# Side-chain replacements in a minibinder against mitotic-spindle organizing protein 1

Target sequence: MSSREDRLSSAQQTLDTLFDLSQLLNTGLDRETLATCVELIERGTNPEALAAVVQEMRKEKAGLARES

Starting binder: NPEKQNLIDQLRDIIRINKALGYLLAAFIDMEKDPKEKERKKRIHEKVMGLILNRAEALIAKANAIPDEEFAGVEEELKELIQEILGAVDEVN

Folding the sequences together gives this model.
């Protein structure tokens, strides 16, 4: 197995672990969003600003579901 | 030794990804308004992050201490330790 394949598998397992933690913390984040957030933070996005944006997106989604 | 470096790089990925998401999750916890729930979340978050990061850093140090010619003899044991690190969330439930 190539070193690149090992690194990709390890990164996926790490995201799975953190997704489980995210669920324990009741964040409501899906796995795709967590993975995107990691990429953004590694590229220099401020984690506090990112959390605020994600929180606002969750409010909009919850508001739409309630109106149905 | 490319096998040793591959294992160390996997551990560095674990540390990097956990630090990035750890900051994000800490920000979500800071937004929690219920003091009892906020403290529960802080405790869980700190324990899991501590387990993952401390064990990953210790395993890097262990791998670096093993001579290249001896690494193949212990590689599977080290991979098992990586899996234990990735299972840290299960230890706090």
């Amino acid at each position: 197995m190539s070193s690149r394949e090992d690194r990709l598998s390890s990164a996926q397992q790490t995201l799975d672990t953190l997704f489980d933690l995210s669920q324990l913390l009741n964040t409501g984040l899906d796995r795709e969003t967590l993975a995107t957030c990691v990429e953004l933070i590694e590229r220099g996005t401020n984690p506090e600003a990112l959390a605020a944006v994600v929180q606002e997106m969750r409010k909009e989604k919850a508001g739409l579901a309630r109106e149905s | 030794n490319p096998e040793k470096q591959n294992l160390i790089d996997q551990l560095r990925d674990i540390i990097r990804i956990n630090k990035a998401l750890g900051y994000l999750l800490a920000a979500f916890i800071d937004m929690e308004k219920d003091p009892k729930e906020k403290e529960r979340k802080k405790r869980i978050h700190e324990k899991v992050m501590g387990l993952i990061l401390n064990r990953a850093e210790a395993l890097i140090a262990k791998a670096n201490a093993i001579p290249d010619e001896e690494f193949a003899g212990v590689e599977e044991e080290l991979k098992e330790l990586i899996q234990e690190i990735l299972g840290a969330v299960d230890e706090v439930n």

All structures and effects reported here were predicted by a structural model and have not been verified experimentally.

## The first helix and its neighbors

The first variant changed binder alanine 27 to threonine, arginine 40 to tyrosine, lysine 41 to arginine and glutamine 83 to histidine. It was predicted to bind more weakly than the starting design, which remained the incumbent. Arg41 kept the hydrogen bond to the backbone of target Leu25, but His83 lost the one to target Gln13. Thr27 shifted from target Glu48 to Ala51 and Gln55, and Tyr40 made no lasting contact. No single replacement could be blamed.

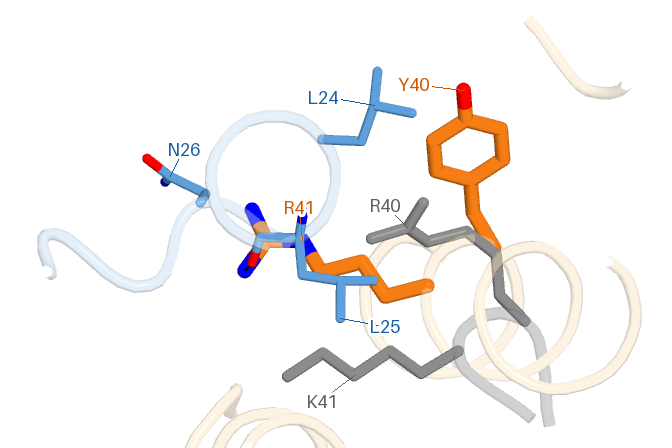
Binder lysine 41 to arginine and arginine 40 to tyrosine near target Leu24, Leu25 and Asn26, with old side chains gray, new ones orange and target residues blue. Dashes in these pictures mark polar contacts in a single prediction; some don't hold up in repeat predictions, and the text doesn't count them.

Changing binder leucine 24 to alanine also lowered computed binding. Leucine had rested against target Cys37, Leu50 and Ala51, whereas alanine only grazed the surface, probably leaving this nonpolar patch underfilled.

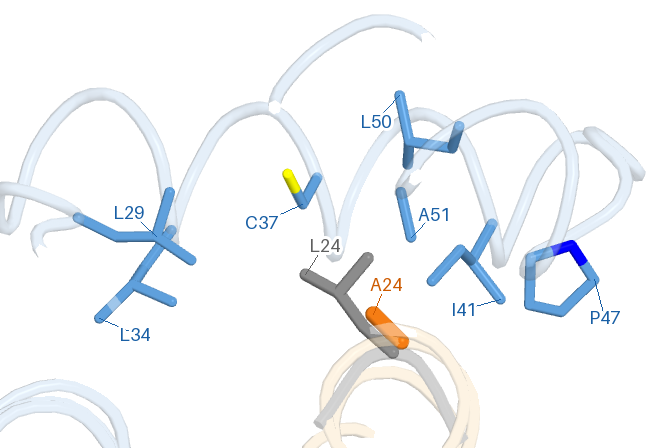
Binder leucine 24 to alanine beside target Cys37, Leu50 and Ala51.

A variant combining binder aspartate 9 to asparagine, arginine 16 to lysine, alanine 27 to glycine and asparagine 93 to serine was disfavored by the calculation. The salt bridges from position 9 to target Arg7 and from position 16 to target Glu42 disappeared, and Gly27 left target Glu48. These losses plausibly outweighed a new contact between Ser93 and target Leu24.

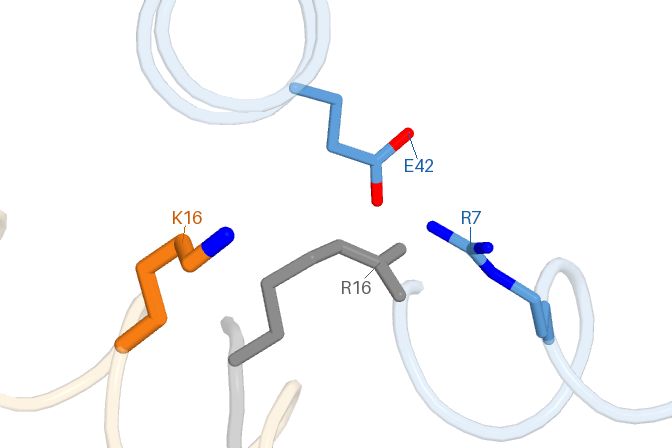
Binder arginine 16 to lysine with target Arg7 and Glu42.

Binder isoleucine 14 to serine was predicted to be severely damaging. The model could not place this variant reliably, although isoleucine had only brushed target Ser10 and Thr14. Such marginal contacts did not explain the result; Ile14 may instead have supported the binder's fold.

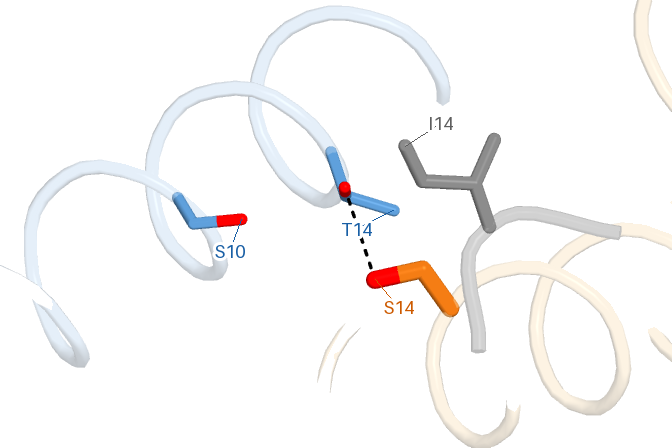
Binder isoleucine 14 to serine near target Ser10 and Thr14.

With binder arginine 16 changed to methionine, computed binding fell sharply, and no dependable complex emerged. Arginine had paired with target Glu42 while lying near the like charge of target Arg7. Neutral methionine would remove both interactions, suggesting that the salt bridge mattered more than the repulsion.

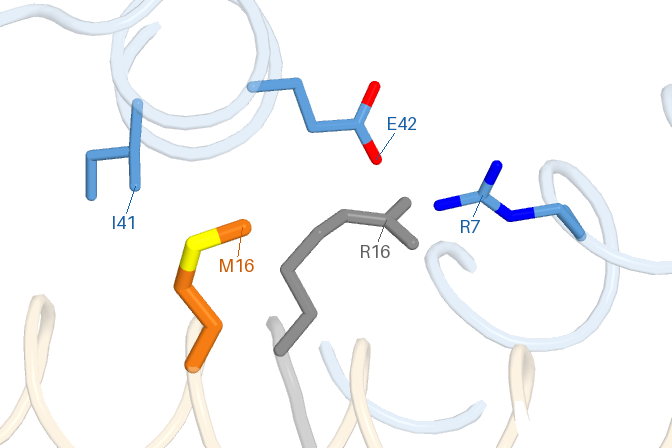
Binder arginine 16 to methionine with target Arg7, Ile41 and Glu42.

Changing binder asparagine 18 to lysine made binding much less likely, by the model, and left the arrangement of the chains uncertain. Asparagine had lain against target Leu18, where a long, charged side chain was probably hard to accommodate.

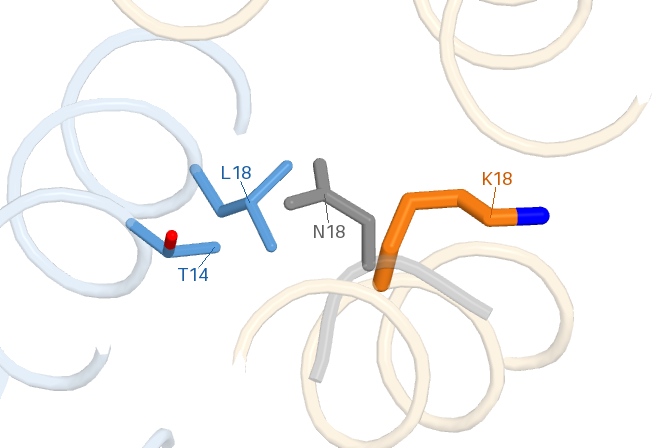
Binder asparagine 18 to lysine beside target Thr14 and Leu18.

Binder asparagine 6 to glutamate, alanine 20 to valine, phenylalanine 28 to tyrosine and methionine 31 to glutamate were together strongly disfavored by the calculation. No trustworthy pose was obtained. Asn6 had hydrogen-bonded to target Asp6, which glutamate might repel, and Ala20 had met target Ile41. Phe28 and Met31 had covered a largely nonpolar surface around target Ala51, where added polarity may have been costly. The individual effects remained unresolved.

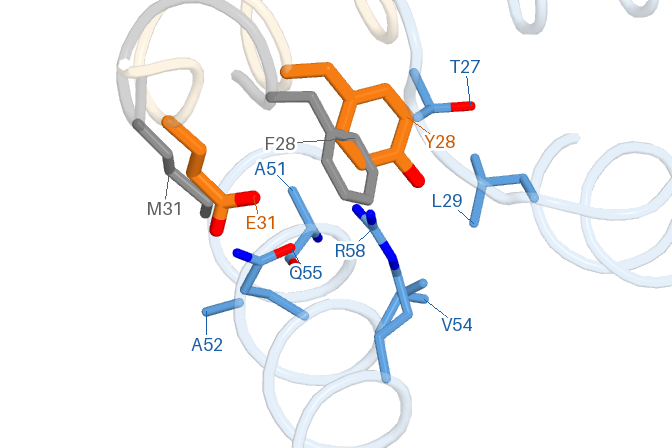
Binder phenylalanine 28 to tyrosine and methionine 31 to glutamate, overlaid on the earlier pose near target Leu29, Ala51, Val54 and Gln55.

## The third helix and surrounding positions

The variant changing binder leucine 86 to phenylalanine was predicted to bind far more tightly and became the incumbent. Like leucine, phenylalanine lay against target Gln13 and Thr14 and kept a backbone hydrogen bond with target Thr17. Its broad ring may have covered that surface more fully. Elsewhere, binder Asp13 settled against target Arg7, and binder Met49 took over from Asn18 in contacting target Leu18.

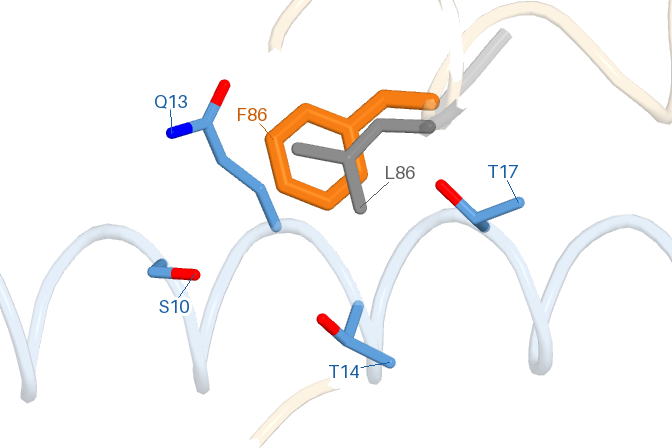
Binder leucine 86 to phenylalanine with target Gln13, Thr14 and Thr17.

Computed binding dropped steeply when binder phenylalanine 86 was changed to proline. Only contact with target Thr17 survived at this position, without the hydrogen bond. Proline offers little reach and tends to distort helices, either of which could explain the drop.

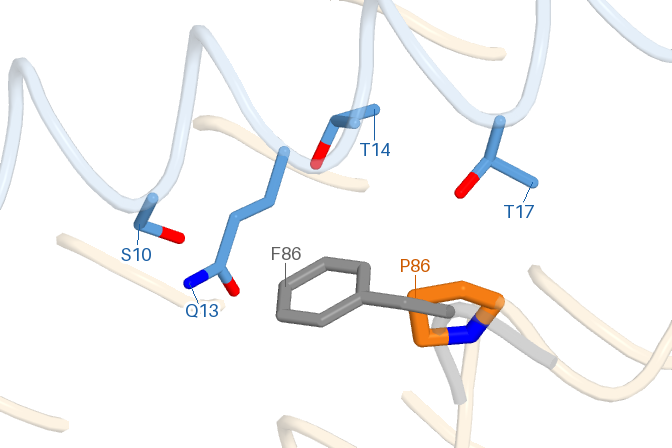
Binder phenylalanine 86 to proline with target Gln13, Thr14 and Thr17.

The next variant changed binder glutamine 10 to histidine, asparagine 18 to proline, lysine 41 to aspartate and valine 89 to asparagine. It was much less likely to bind, by the model, which found no convincing placement. Gln10 had contacted target Asp6, Arg7 and Ser10, Lys41 had bonded to the backbone of target Leu25, and Val89 had met target Thr17, Asp20, Leu21 and Leu24. Loss of these contacts, or a helix bent by Pro18, could have been responsible.

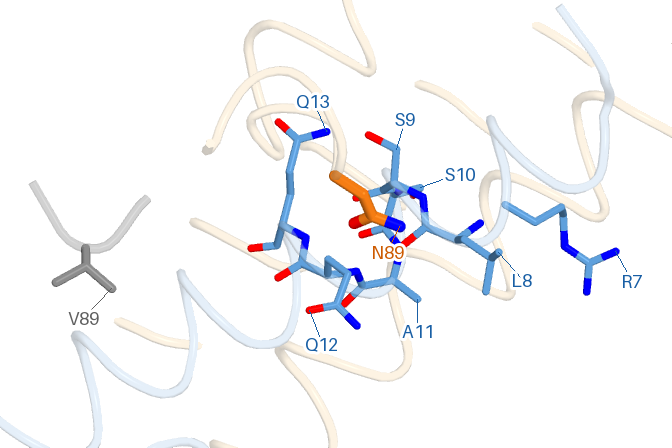
Binder valine 89 to asparagine, overlaid on the earlier pose, with target residues Arg7 to Gln13.

## The second helix and the central nonpolar surface

Binder lysine 36 to glutamate was predicted to be tolerated, with essentially no change, and was not retained. Neither side chain engaged the target consistently, which probably explained the indifference to charge reversal.

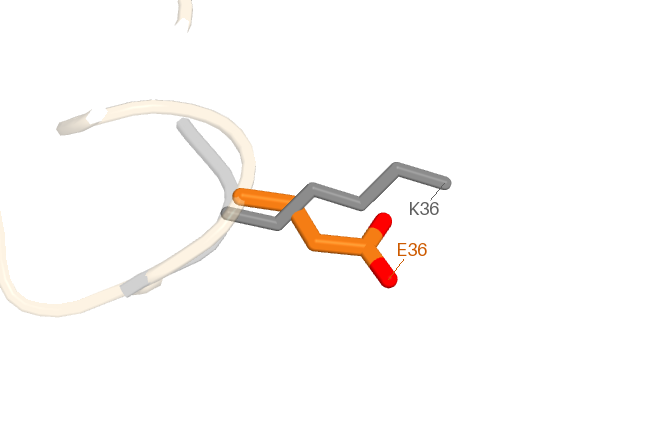
Binder lysine 36 to glutamate, with no target residue close enough to draw.

Changing binder methionine 49 to leucine weakened predicted binding. The contact from this second-helix position to target Leu18 was lost, perhaps because branched leucine lacked methionine's reach. Binder Phe28 also parted from target Gln55.

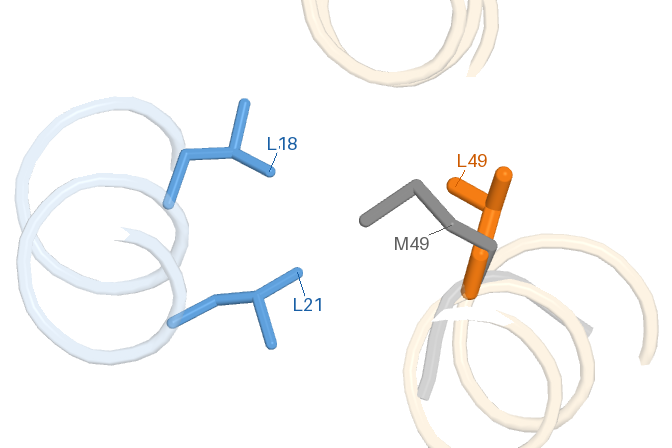
Binder methionine 49 to leucine near target Leu18 and Leu21.

The calculation disfavored binder alanine 20 to lysine. Lysine kept the contact with target Ile41 and extended to Glu42, but binder Arg16 no longer lay closely against that glutamate, and binder Ile17 lost target Val38. The longer side chain apparently disturbed its neighbors.

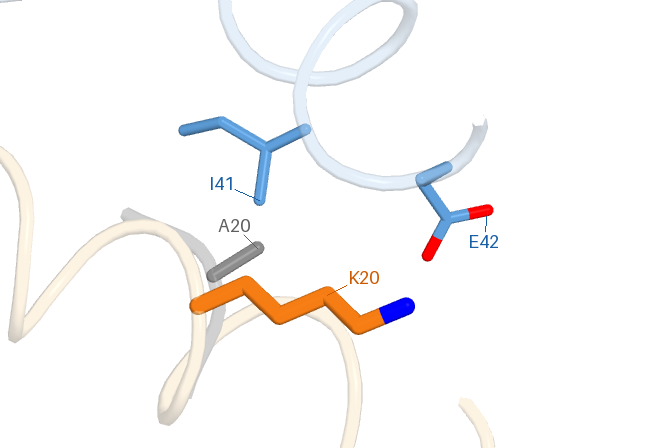
Binder alanine 20 to lysine beside target Ile41 and Glu42.

For binder leucine 21 to lysine, the prediction was much weaker binding, with no reliable structure of the complex. Leucine had sat among target Leu18, Leu34 and Val38, so lysine would probably have buried a charge without a partner.

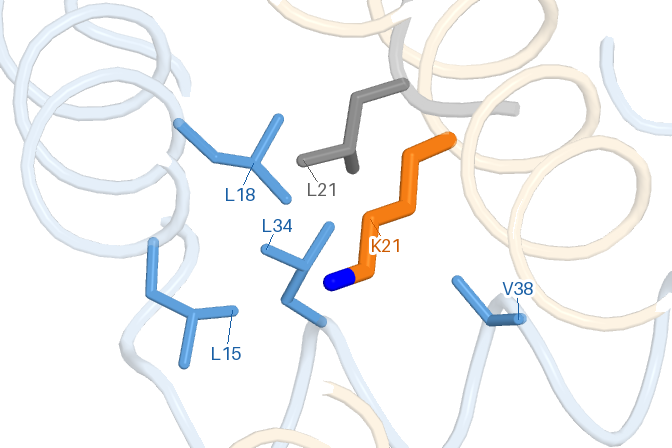
Binder leucine 21 to lysine among target Leu15, Leu18, Leu34 and Val38.

## Contacts along the target's N-terminal helix

Binder phenylalanine 86 to tyrosine was predicted to be highly damaging. Tyrosine preserved the ring's contacts and added a hydrogen bond to target Ser10, yet binder Gln10 and Asp13 fitted less closely against target Arg7, and binder Arg16 approached its like charge. Accommodating the hydroxyl may have shifted the binder, although the local contacts hardly explained so large a loss.

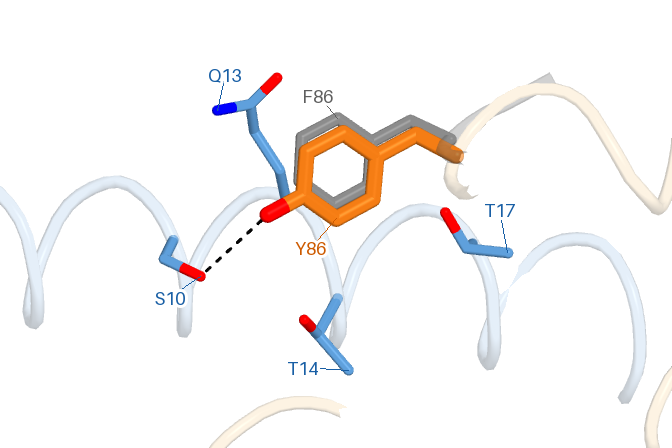
Binder phenylalanine 86 to tyrosine with target Ser10, Gln13, Thr14 and Thr17.

Changing binder phenylalanine 86 to glutamine likewise sent computed binding far down. Glutamine held no persistent target contact, and binder Met49 and Asn93 lost their contacts with target Leu18 and Leu24, respectively. The series suggested that position 86 needed a large, wholly nonpolar side chain.

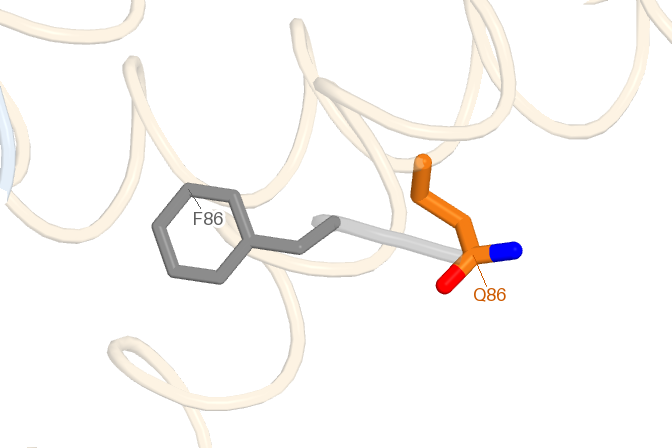
Binder phenylalanine 86 to glutamine, with the old binder overlaid on the new pose and no target residue close enough to draw.

Binder aspartate 13 to asparagine made binding less likely, by the model. Its salt bridge with target Arg7 vanished, as did that of binder Asp9. The two acids on successive helical turns seemed to hold the arginine jointly.

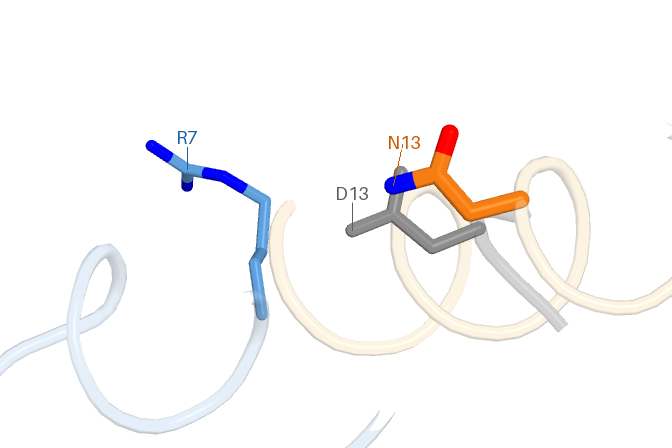
Binder aspartate 13 to asparagine beside target Arg7.

## The surface around target Leu18 and Leu21

Binder asparagine 18 to alanine was predicted to be advantageous and joined Phe86 in the incumbent. Both side chains only skimmed target Leu18, and binder Met49 and Val89 lost their contacts with target Leu18 and Thr17, respectively, so contacts did not explain the gain. Alanine may have stabilized the helix and removed a polar group from nonpolar surroundings, consistent with the earlier result for lysine.

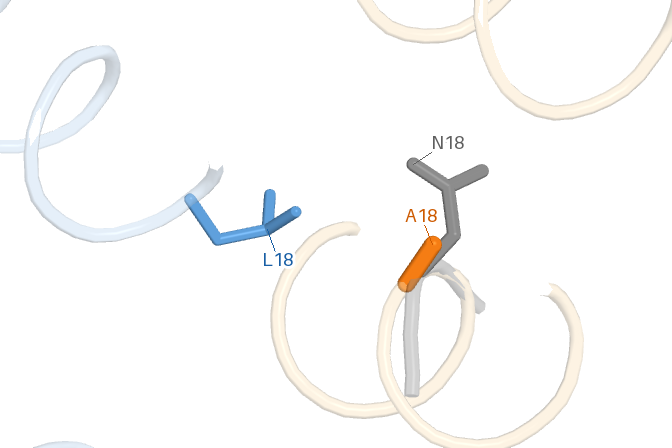
Binder asparagine 18 to alanine beside target Leu18.

A variant changed binder leucine 21 to glycine, tyrosine 23 to lysine, isoleucine 44 to leucine and isoleucine 82 to leucine. Computed binding went up, and all four were retained. Gly21 gave up most of leucine's contacts, while Leu44 added target Leu21 to its neighbors Leu24 and Leu25. Lys23 still met target Pro47, and position 82 stayed clear of the target. Binder Ile17 gained target Leu15, Phe86 gained target Ser10, and binder Leu24 exchanged target Leu50 and Ala51 for Ile41. The surfaces may have settled together differently, but no replacement could be credited alone.

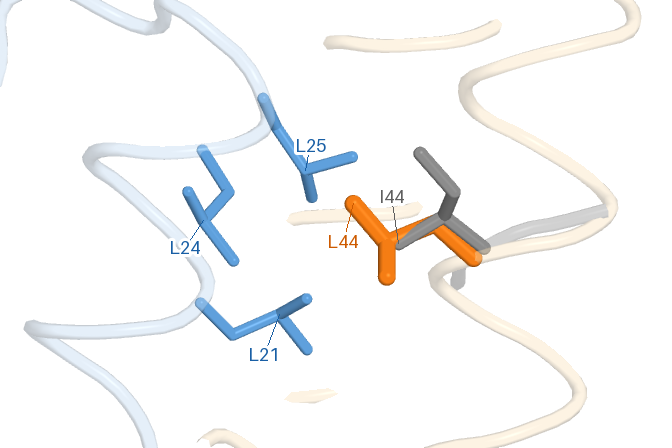
Binder isoleucine 44 to leucine with target Leu21, Leu24 and Leu25.

## The resulting interface

The best design carried Ala18, Gly21, Lys23, Leu44, Leu82 and Phe86. It was predicted to bind far more tightly than the starting binder, with a confidently modelled interface.

Final binder: NPEKQNLIDQLRDIIRIAKAGGKLLAAFIDMEKDPKEKERKKRLHEKVMGLILNRAEALIAKANAIPDEEFAGVEEELKELLQEIFGAVDEVN

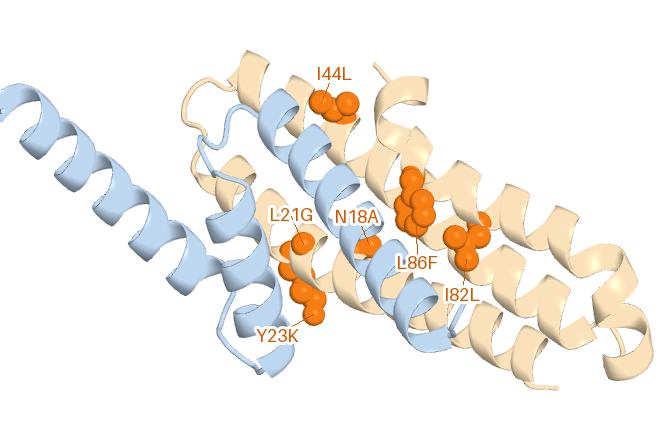
The final complex, with the target pale blue, the binder pale orange and side chains differing from the start as orange spheres.

The predictions favored a nonpolar center bordered by charge pairs. Binder position 86 did best with phenylalanine against target Gln13 and Thr14, position 24 preferred leucine to alanine, and positions 18 and 20 favored alanine. Acids at binder positions 9 and 13 paired with target Arg7, and binder Arg16 with target Glu42. Binder Ile14 and Met49 were also preferred to their alternatives despite marginal or shifting contacts. The binder's nonpolar Ile17, Leu25, Phe28, Met31, Leu44, Val48 and Val89, and its hydrogen-bonding Asn6, Lys41 and Gln83, completed most of the modelled interface, although none was tested alone.

The calculations argued against lysine at binder positions 18, 20 and 21, proline or polar groups at 86, and neutralizing the salt bridges. Position 21 could lose its side chain, at least alongside other replacements, but appeared unable to accept a buried charge.